# Changing the side chains of a minibinder against an aminoglycoside acetyltransferase

A tryptophan on a loop, with a phenylalanine and a histidine nearby, marked one part of the binding site on aminoglycoside N(6')-acetyltransferase type 1 from Salinicoccus. The site also took in a helix bearing acidic and hydrophobic side chains, several strands and neighboring loops. A 77-residue minibinder was the starting design against this target. All structures and binding outcomes described here were predicted by computation, and none was measured in an experiment.

Target sequence: MIARVDRSNIQDFADLALKLWPDSTREELERDFDVYISSSNDAVFIARAEEGAVGFAHCSLRVDYVPGAESSPAGYLEGIFVENEHRRKGYARTLVDACEQWATDKGCSDFASDCLLDNHNSIEMHQHLGFTEVERTVSFYKKL

Starting binder: SREEVIAFLDELIALAEEAIARAPSPRARANFEIHLDVLQEKRAHLDLYDFNLGSDREVDFEQGYIRFNAQQRPKYR

Predicted structure:
Amino acid sequence: MIARVDRSNIQDFADLALKLWPDSTREELERDFDVYISSSNDAVFIARAEEGAVGFAHCSLRVDYVPGAESSPAGYLEGIFVENEHRRKGYARTLVDACEQWATDKGCSDFASDCLLDNHNSIEMHQHLGFTEVERTVSFYKKL
Amino acid sequence: SREEVIAFLDELIALAEEAIARAPSPRARANFEIHLDVLQEKRAHLDLYDFNLGSDREVDFEQGYIRFNAQQRPKYR
């Protein structure tokens, strides 16, 4: 079951988020995500199993440059997490579908995401969800 | 620096406000208004985002958008 996060259920999101960011406090996580759930430019969704929330996704409207996008704002998948024990059960697909529908309802024609180059599981997940890889970046630095 | 991000966002906000005033259609104006709202939220909550700034901009008055060469991603922590 998918639900949009709001102030009535943000506690359920925070229970899940503390597993992902255990060095954060519940208060910090709820404060930061209250900005997102209160904004018309962001949405946060949770997926529930019988025992509670097992995954989430955060999507937004991006107005910066988005590789591959030909319009602005673009819908953007900012973050996604599904607990290991609940993976490969369709939760990621369902969460991303909700984000895409939200972006479509906002008038977006493009939906994008990114992940770290060495995060092979995320690369595979994006490919399975129908994203097209459009760019890879390697950054170099030298102090003089 | 924080000062550079503030100056960057203030410049884009001003550009969006001008674009709204000059928008050629209600559709373009509504889309520019979304851009303004997004930029203002980032400005109000600077500490929630990592910024990687660039200087290039693209404005499309027919479709009503401003794109800029920068990244604005949530920190999460």

In the starting model, the binder met the target through its second helix, several strands and loops, with its Y76 against the target's tryptophan, W21. Each mutant was built on and compared with the baseline, meaning the best design up to that point. Changes always refer to the binder.

## L48E + N69E

Two loop changes, L48E + N69E, were strongly disfavored by the calculation. The binder's L48 had rested against D32, V35 and Y36 of the target helix. Glutamate kept only the V35 contact and brought a negative charge close to D32, while binder position 69 merely grazed target Y65 before and after. Lost packing and repulsion at position 48 seemed the likelier cause, although the two changes were not separated.

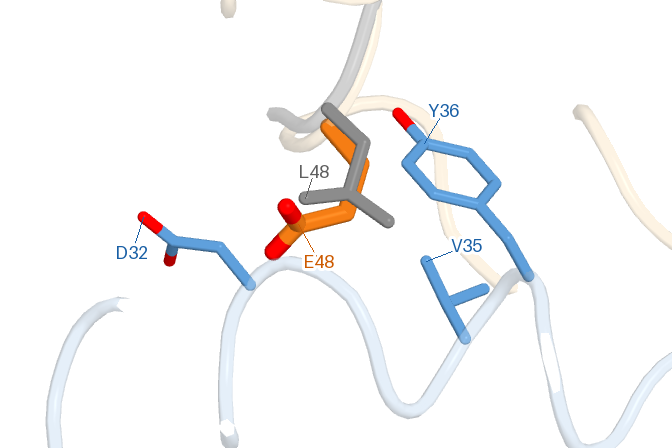
L48E beside target D32, V35 and Y36, with the old side chain in gray, the new one in orange and target residues in blue. The close-ups each come from a single predicted structure, whose polar contacts are dashed; the text follows the consensus of the predictions, so the two can differ.

## H35Y

H35Y, in the second helix, was heavily disfavored. The histidine had fitted against target V63, S72 and P73 and made a hydrogen bond to S72. The mutant could not be placed with confidence, so its contacts were unknown. The larger tyrosine may have been unable to reproduce that combination of fit and hydrogen bonding.

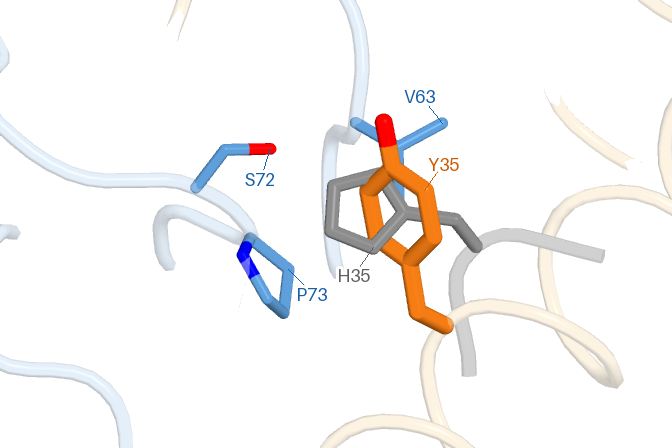
H35Y with target V63, S72 and P73.

## Y76I

The calculation was indifferent to Y76I in the C-terminal loop, and the change was not kept. Tyrosine had contacted target W21, F33 and H58, hydrogen bonding to the histidine. Isoleucine lay against W21 and L29 instead, while backbone hydrogen bonds appeared from binder A70 to target Y65 and from binder Q72 to target D64. These gains may have offset the loss of the aromatic ring.

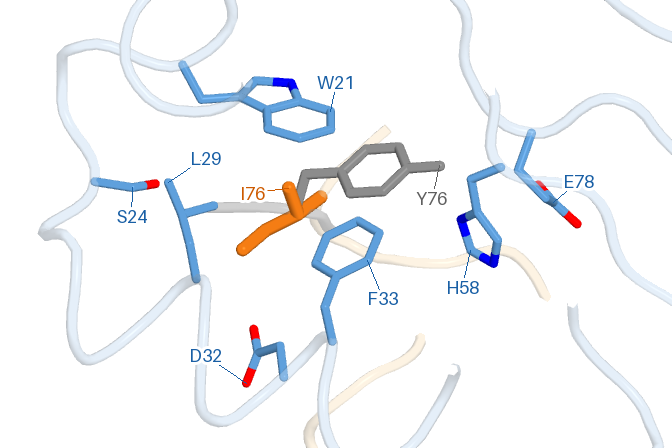
Y76I among target residues including W21, L29, F33 and H58.

## E41T

With E41T in the second helix, the mutant was disfavored. Glutamate had hydrogen bonded to target S39 and N41, despite lying near the negative charge of D42. Threonine scarcely reached either partner, and binder H35 also lost its contact with target P73. The hydrogen bonds of the longer side chain were apparently worth more than relief from repulsion.

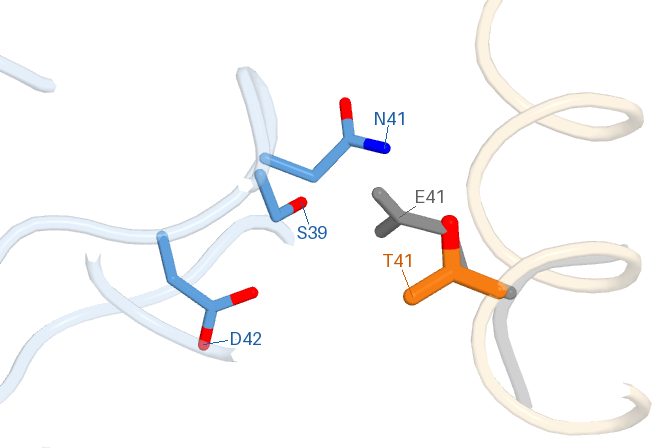
E41T near target S39, N41 and D42.

## L48A + R67K

Pairing L48A in a loop with R67K in the third strand gave a mutant that the calculation disfavored. Alanine gave up leucine's packing along the target helix, leaving a backbone hydrogen bond to target Y36. Arginine had touched target S72 and bonded to the backbone of target A69, whereas lysine found no lasting partner despite carrying the same charge. Either loss could have accounted for the result.

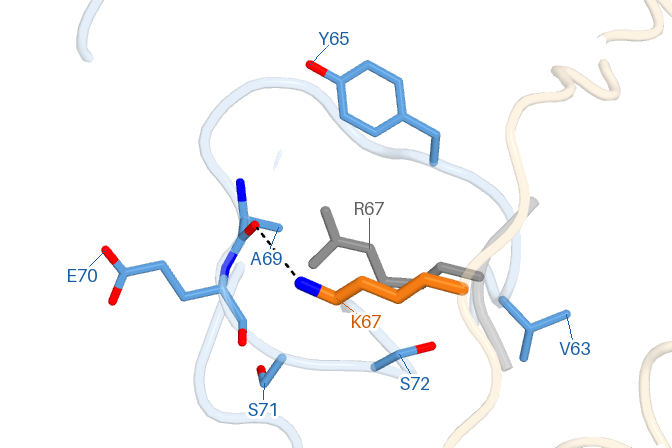
R67K with target residues including A69, E70, S71 and S72.

## L48Y

L48Y, made alone, was disfavored. Tyrosine still lay against target D32 and V35, but a backbone hydrogen bond replaced the packing with Y36. New contacts elsewhere, including one between binder P74 and target H58, did not compensate. Together with the glutamate and alanine mutants, this suggested that a medium-sized aliphatic side chain suited this face of the helix.

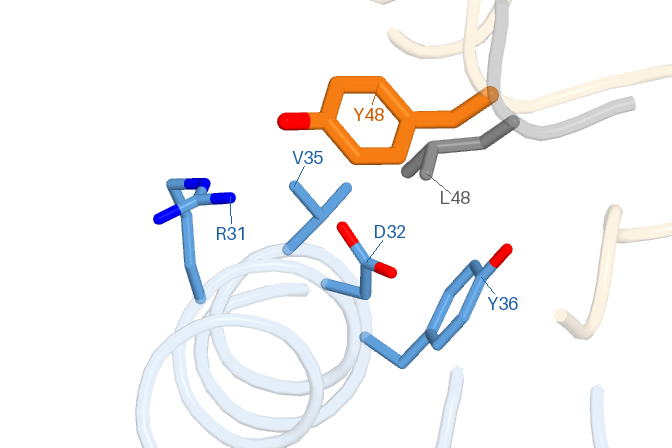
L48Y alongside target R31, D32, V35 and Y36.

## A70Y

The loop change A70Y was neither favored nor disfavored. Alanine had only brushed target D64 and Y65, whereas tyrosine leaned on D64 and made a main-chain hydrogen bond with Y65. More backbone bonds formed nearby, but binder F68 lost its packing against target D64. The added contacts brought no clear gain in predicted binding, so the starting design remained the baseline.

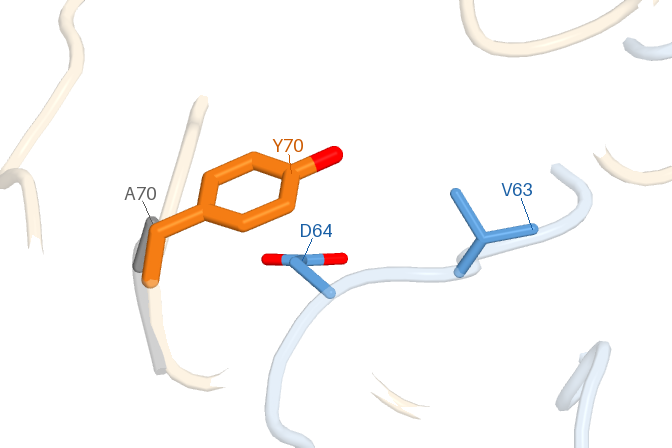
A70Y next to target V63 and D64.

## Y65Q + Y76R

Y65Q + Y76R was favored by the calculation and became the baseline. In the third strand, glutamine touched target S71 as well as S72. In the terminal loop, arginine gave up tyrosine's hydrogen bond to target H58 and lay along W21, L29 and D32, forming a hydrogen bond to S24 and a salt bridge with D32.

Arginine can suit such a mixed surface because its hydrocarbon stem packs while its charged tip reaches polar partners. The main-chain bond to target Y65 also passed from binder F68 to A70. Since the changes arrived together, neither could take sole credit.

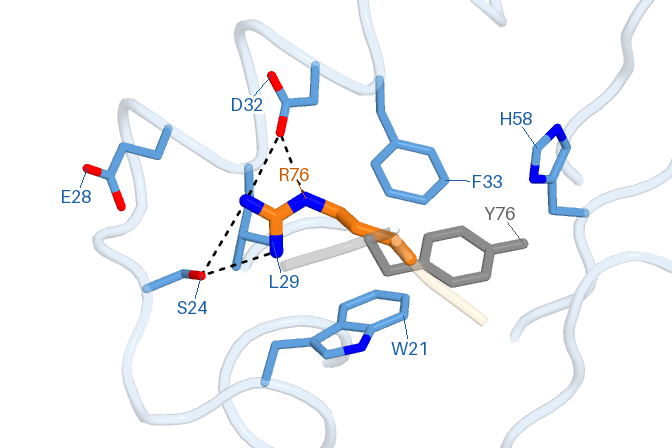
Y76R among target residues including W21, S24, L29, D32 and H58.

## E41N + R77N

The combination E41N + R77N was disfavored relative to the new baseline. At helix position 41, the shorter asparagine lost the hydrogen bonds to target S39 and N41, much as threonine had. At the binder's C-terminus, R77 had formed a salt bridge with target D114 while lying near target R62, and its replacement made no stable contact. Both changes removed a like-charge pairing, but the attractions lost with them probably mattered more.

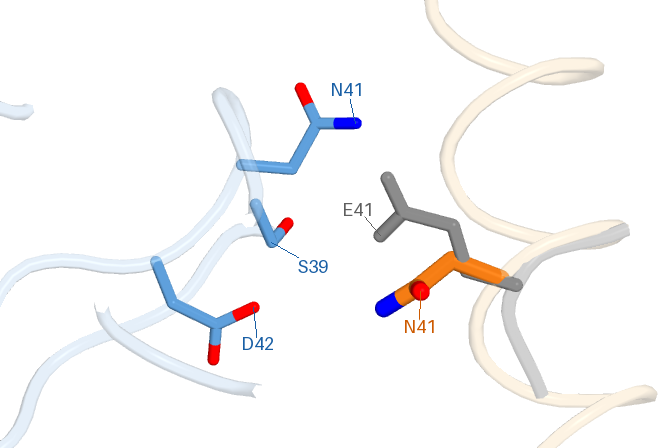
E41N with target S39, N41 and D42.

## Q72F

Q72F, in the fourth strand, was favored and was carried forward. Both glutamine and phenylalanine packed against target D64 and bonded to it through the binder backbone, so the direct contacts did not explain the gain. Elsewhere, binder E41 gained packing with target N41, and binder K42 no longer sat close to the positive charge of target R62. Phenylalanine's tendency to form strands may also have helped to hold this segment in place.

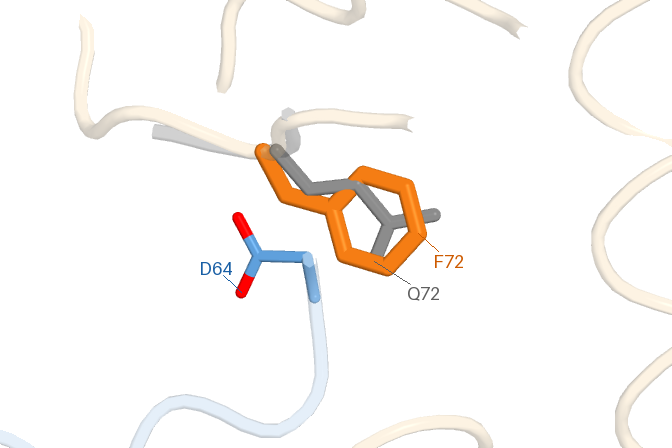
Q72F beside target D64.

## F72Q + R76Y

Restoring two starting residues with F72Q + R76Y was strongly disfavored by the calculation. Glutamine retained the backbone bond to target D64 but packed against R62. Tyrosine contacted target W21, F33, H58, E78 and G79 and bonded to H58, sacrificing arginine's links to S24 and D32. Binder Y49 and P74 also lost their packing with target Y36 and E78, respectively. Undoing Q72F presumably contributed, while the share due to position 76 was uncertain.

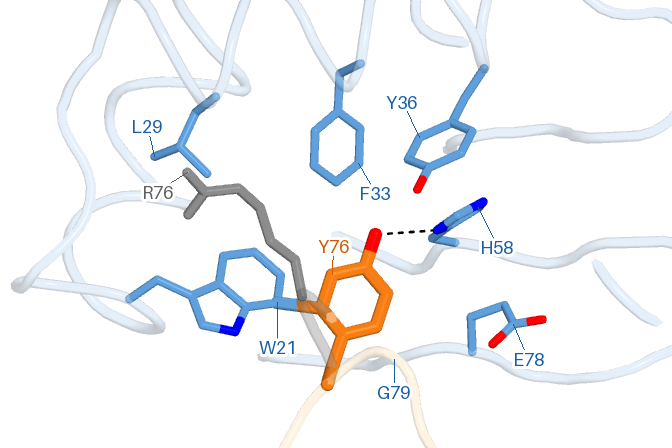
R76Y among target residues including W21, F33, H58, E78 and G79.

## R76W

On its own, R76W was disfavored. Tryptophan spread across target W21, F33, Y36, F56, H58, E78 and G79 and hydrogen bonded to H58, but the D32 salt bridge and the S24 hydrogen bond were gone. Broader packing therefore did not mean stronger predicted binding. The bulky ring may have carried a cost in fit, or in burying polar groups, that its contacts did not repay.

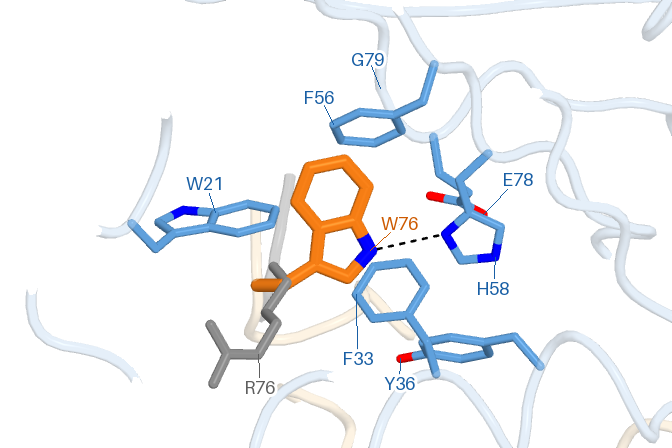
R76W with target residues including W21, F33, Y36, F56 and H58.

## V5T + Q65E

The mutant V5T + Q65E was favored by the calculation, and both changes entered the baseline. Position 5, in the first helix, had no persistent contact with the target in either form. Glutamate at position 65 preserved the packing against target S71 and S72 and added a hydrogen bond to the S72 backbone. A carboxylate is a good acceptor for a backbone NH, which made this a plausible source of the gain, though an indirect effect of V5T could not be excluded.

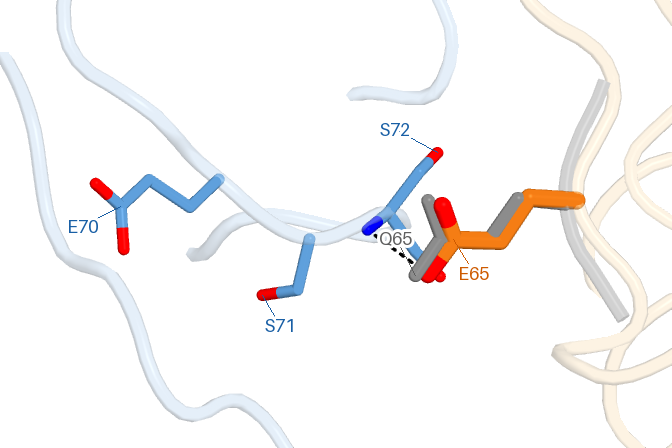
Q65E near target E70, S71 and S72.

## E65Y + R76Y

E65Y + R76Y brought back two original tyrosines and was disfavored. The one at position 65 still touched target S71 and S72 but lacked the bond to the S72 backbone. The one at position 76 exchanged the links to target S24 and D32 for hydrogen bonds to H58 and the G79 backbone. Binder R77 also lost its salt bridge with target D114. This mutant alone could not show which loss mattered most.

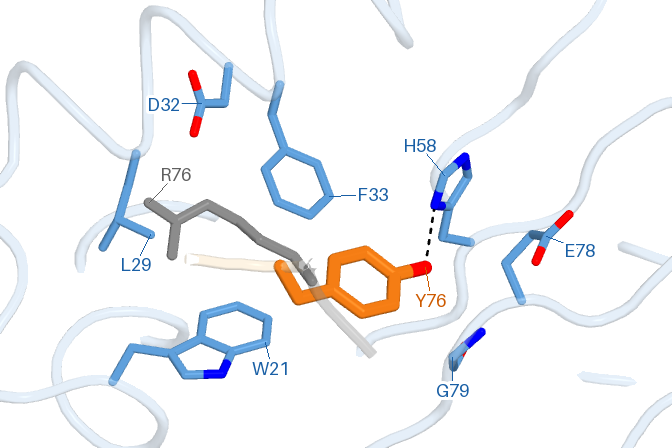
R76Y, made with E65Y, beside target residues including W21, D32, H58 and G79.

## N52K + R76Y

For N52K + R76Y, the calculation showed no clear preference, and the baseline stood. Position 52, in the first strand, made no steady contact with the target before or after. Tyrosine at position 76 made the same contacts as in the preceding mutant, and the bridge from binder R77 to target D114 was again lost.

Unless N52K supplied some hidden compensation, tyrosine and arginine were thus comparable at position 76 in this background. By inference, E65Y was the more costly change in the preceding pair.

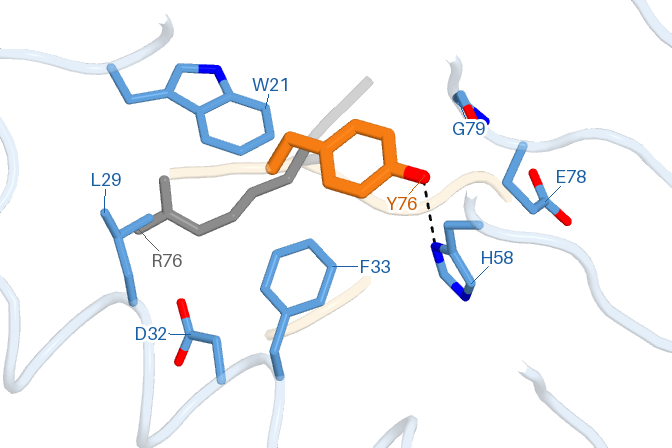
R76Y, made with N52K, beside target residues including W21, F33, H58 and E78.

## D37L + F72N

Together, D37L + F72N were sharply disfavored. In the second helix, aspartate had hydrogen bonded to target N41, which the nonpolar leucine only skimmed. In the fourth strand, asparagine lost both the packing and the backbone bond with target D64. The binder shifted on the target, also losing the contact of F68 with target V63 and the bond from A70 to target Y65. Weakening two separate attachment points may have caused that shift.

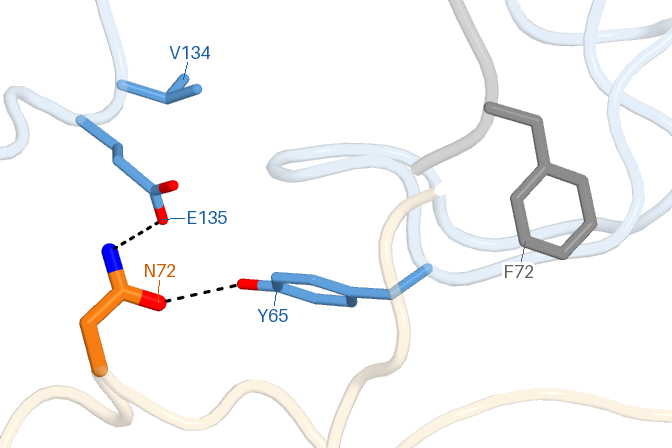
F72N, with the old binder laid onto the new pose and target Y65, V134 and E135 shown.

## D37N

D37N left the prediction essentially unchanged and was not adopted. Asparagine, close to aspartate in size and shape, maintained the hydrogen bond to target N41. The negative charge at this helix position therefore appeared dispensable when the bond was preserved.

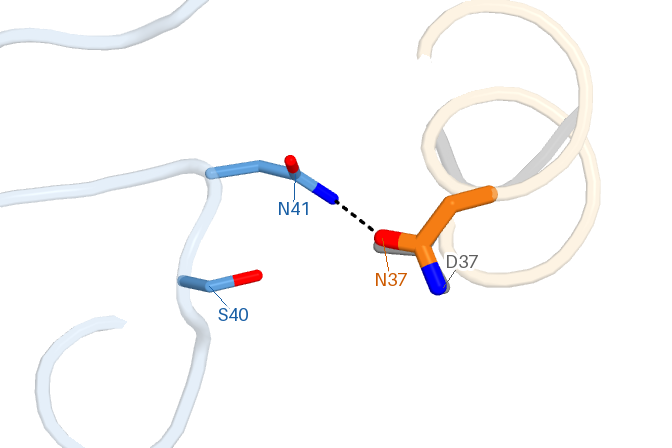
D37N beside target S40 and N41.

## The resulting design

The best design was the baseline established by V5T + Q65E. Relative to the start it carried V5T + Y65E + Q72F + Y76R. The calculation strongly favored it over the starting design, and its interface was predicted with confidence.

Final binder: SREETIAFLDELIALAEEAIARAPSPRARANFEIHLDVLQEKRAHLDLYDFNLGSDREVDFEQGEIRFNAQFRPKRR

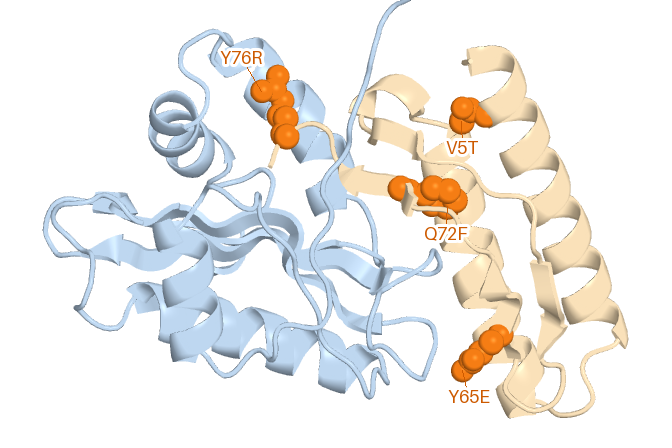
The whole final complex, with the target in pale blue, the binder in pale orange and the side chains that differ from the start as orange spheres.

## What this target wants from a binder

Along the binder's second helix, the predictions favored keeping H35 against target V63, S72 and P73, a patch also covered by the binder's hydrophobic I34, V38 and L39. Around target N41, they supported hydrogen-bonding side chains: aspartate or asparagine at position 37, and the longer glutamate at position 41. Against the target helix at D32, V35 and Y36, leucine at position 48 fared best among the residues tried.

In the binder's strands, the favored residues were phenylalanine at position 72, beside target D64, and probably glutamate at position 65, accepting a hydrogen bond from the target S72 backbone. Position 76, next to target W21, was more permissive. Arginine there reached target S24 and D32, but tyrosine appeared comparable in one background, and isoleucine matched tyrosine in another. Binder R73 and R77 supplied salt bridges to target D114, though neither was tested alone.

The predictions argued against larger rings at positions 35 and 48, tryptophan at position 76 and shorter side chains at position 41. Paired changes also cautioned against placing an acid near target D32 and against weakening positions 37 and 72 together. Overall, the calculation tended to favor side chains of suitable reach and shape, and neither adding contacts nor removing a like-charge pairing was enough to ensure better predicted binding.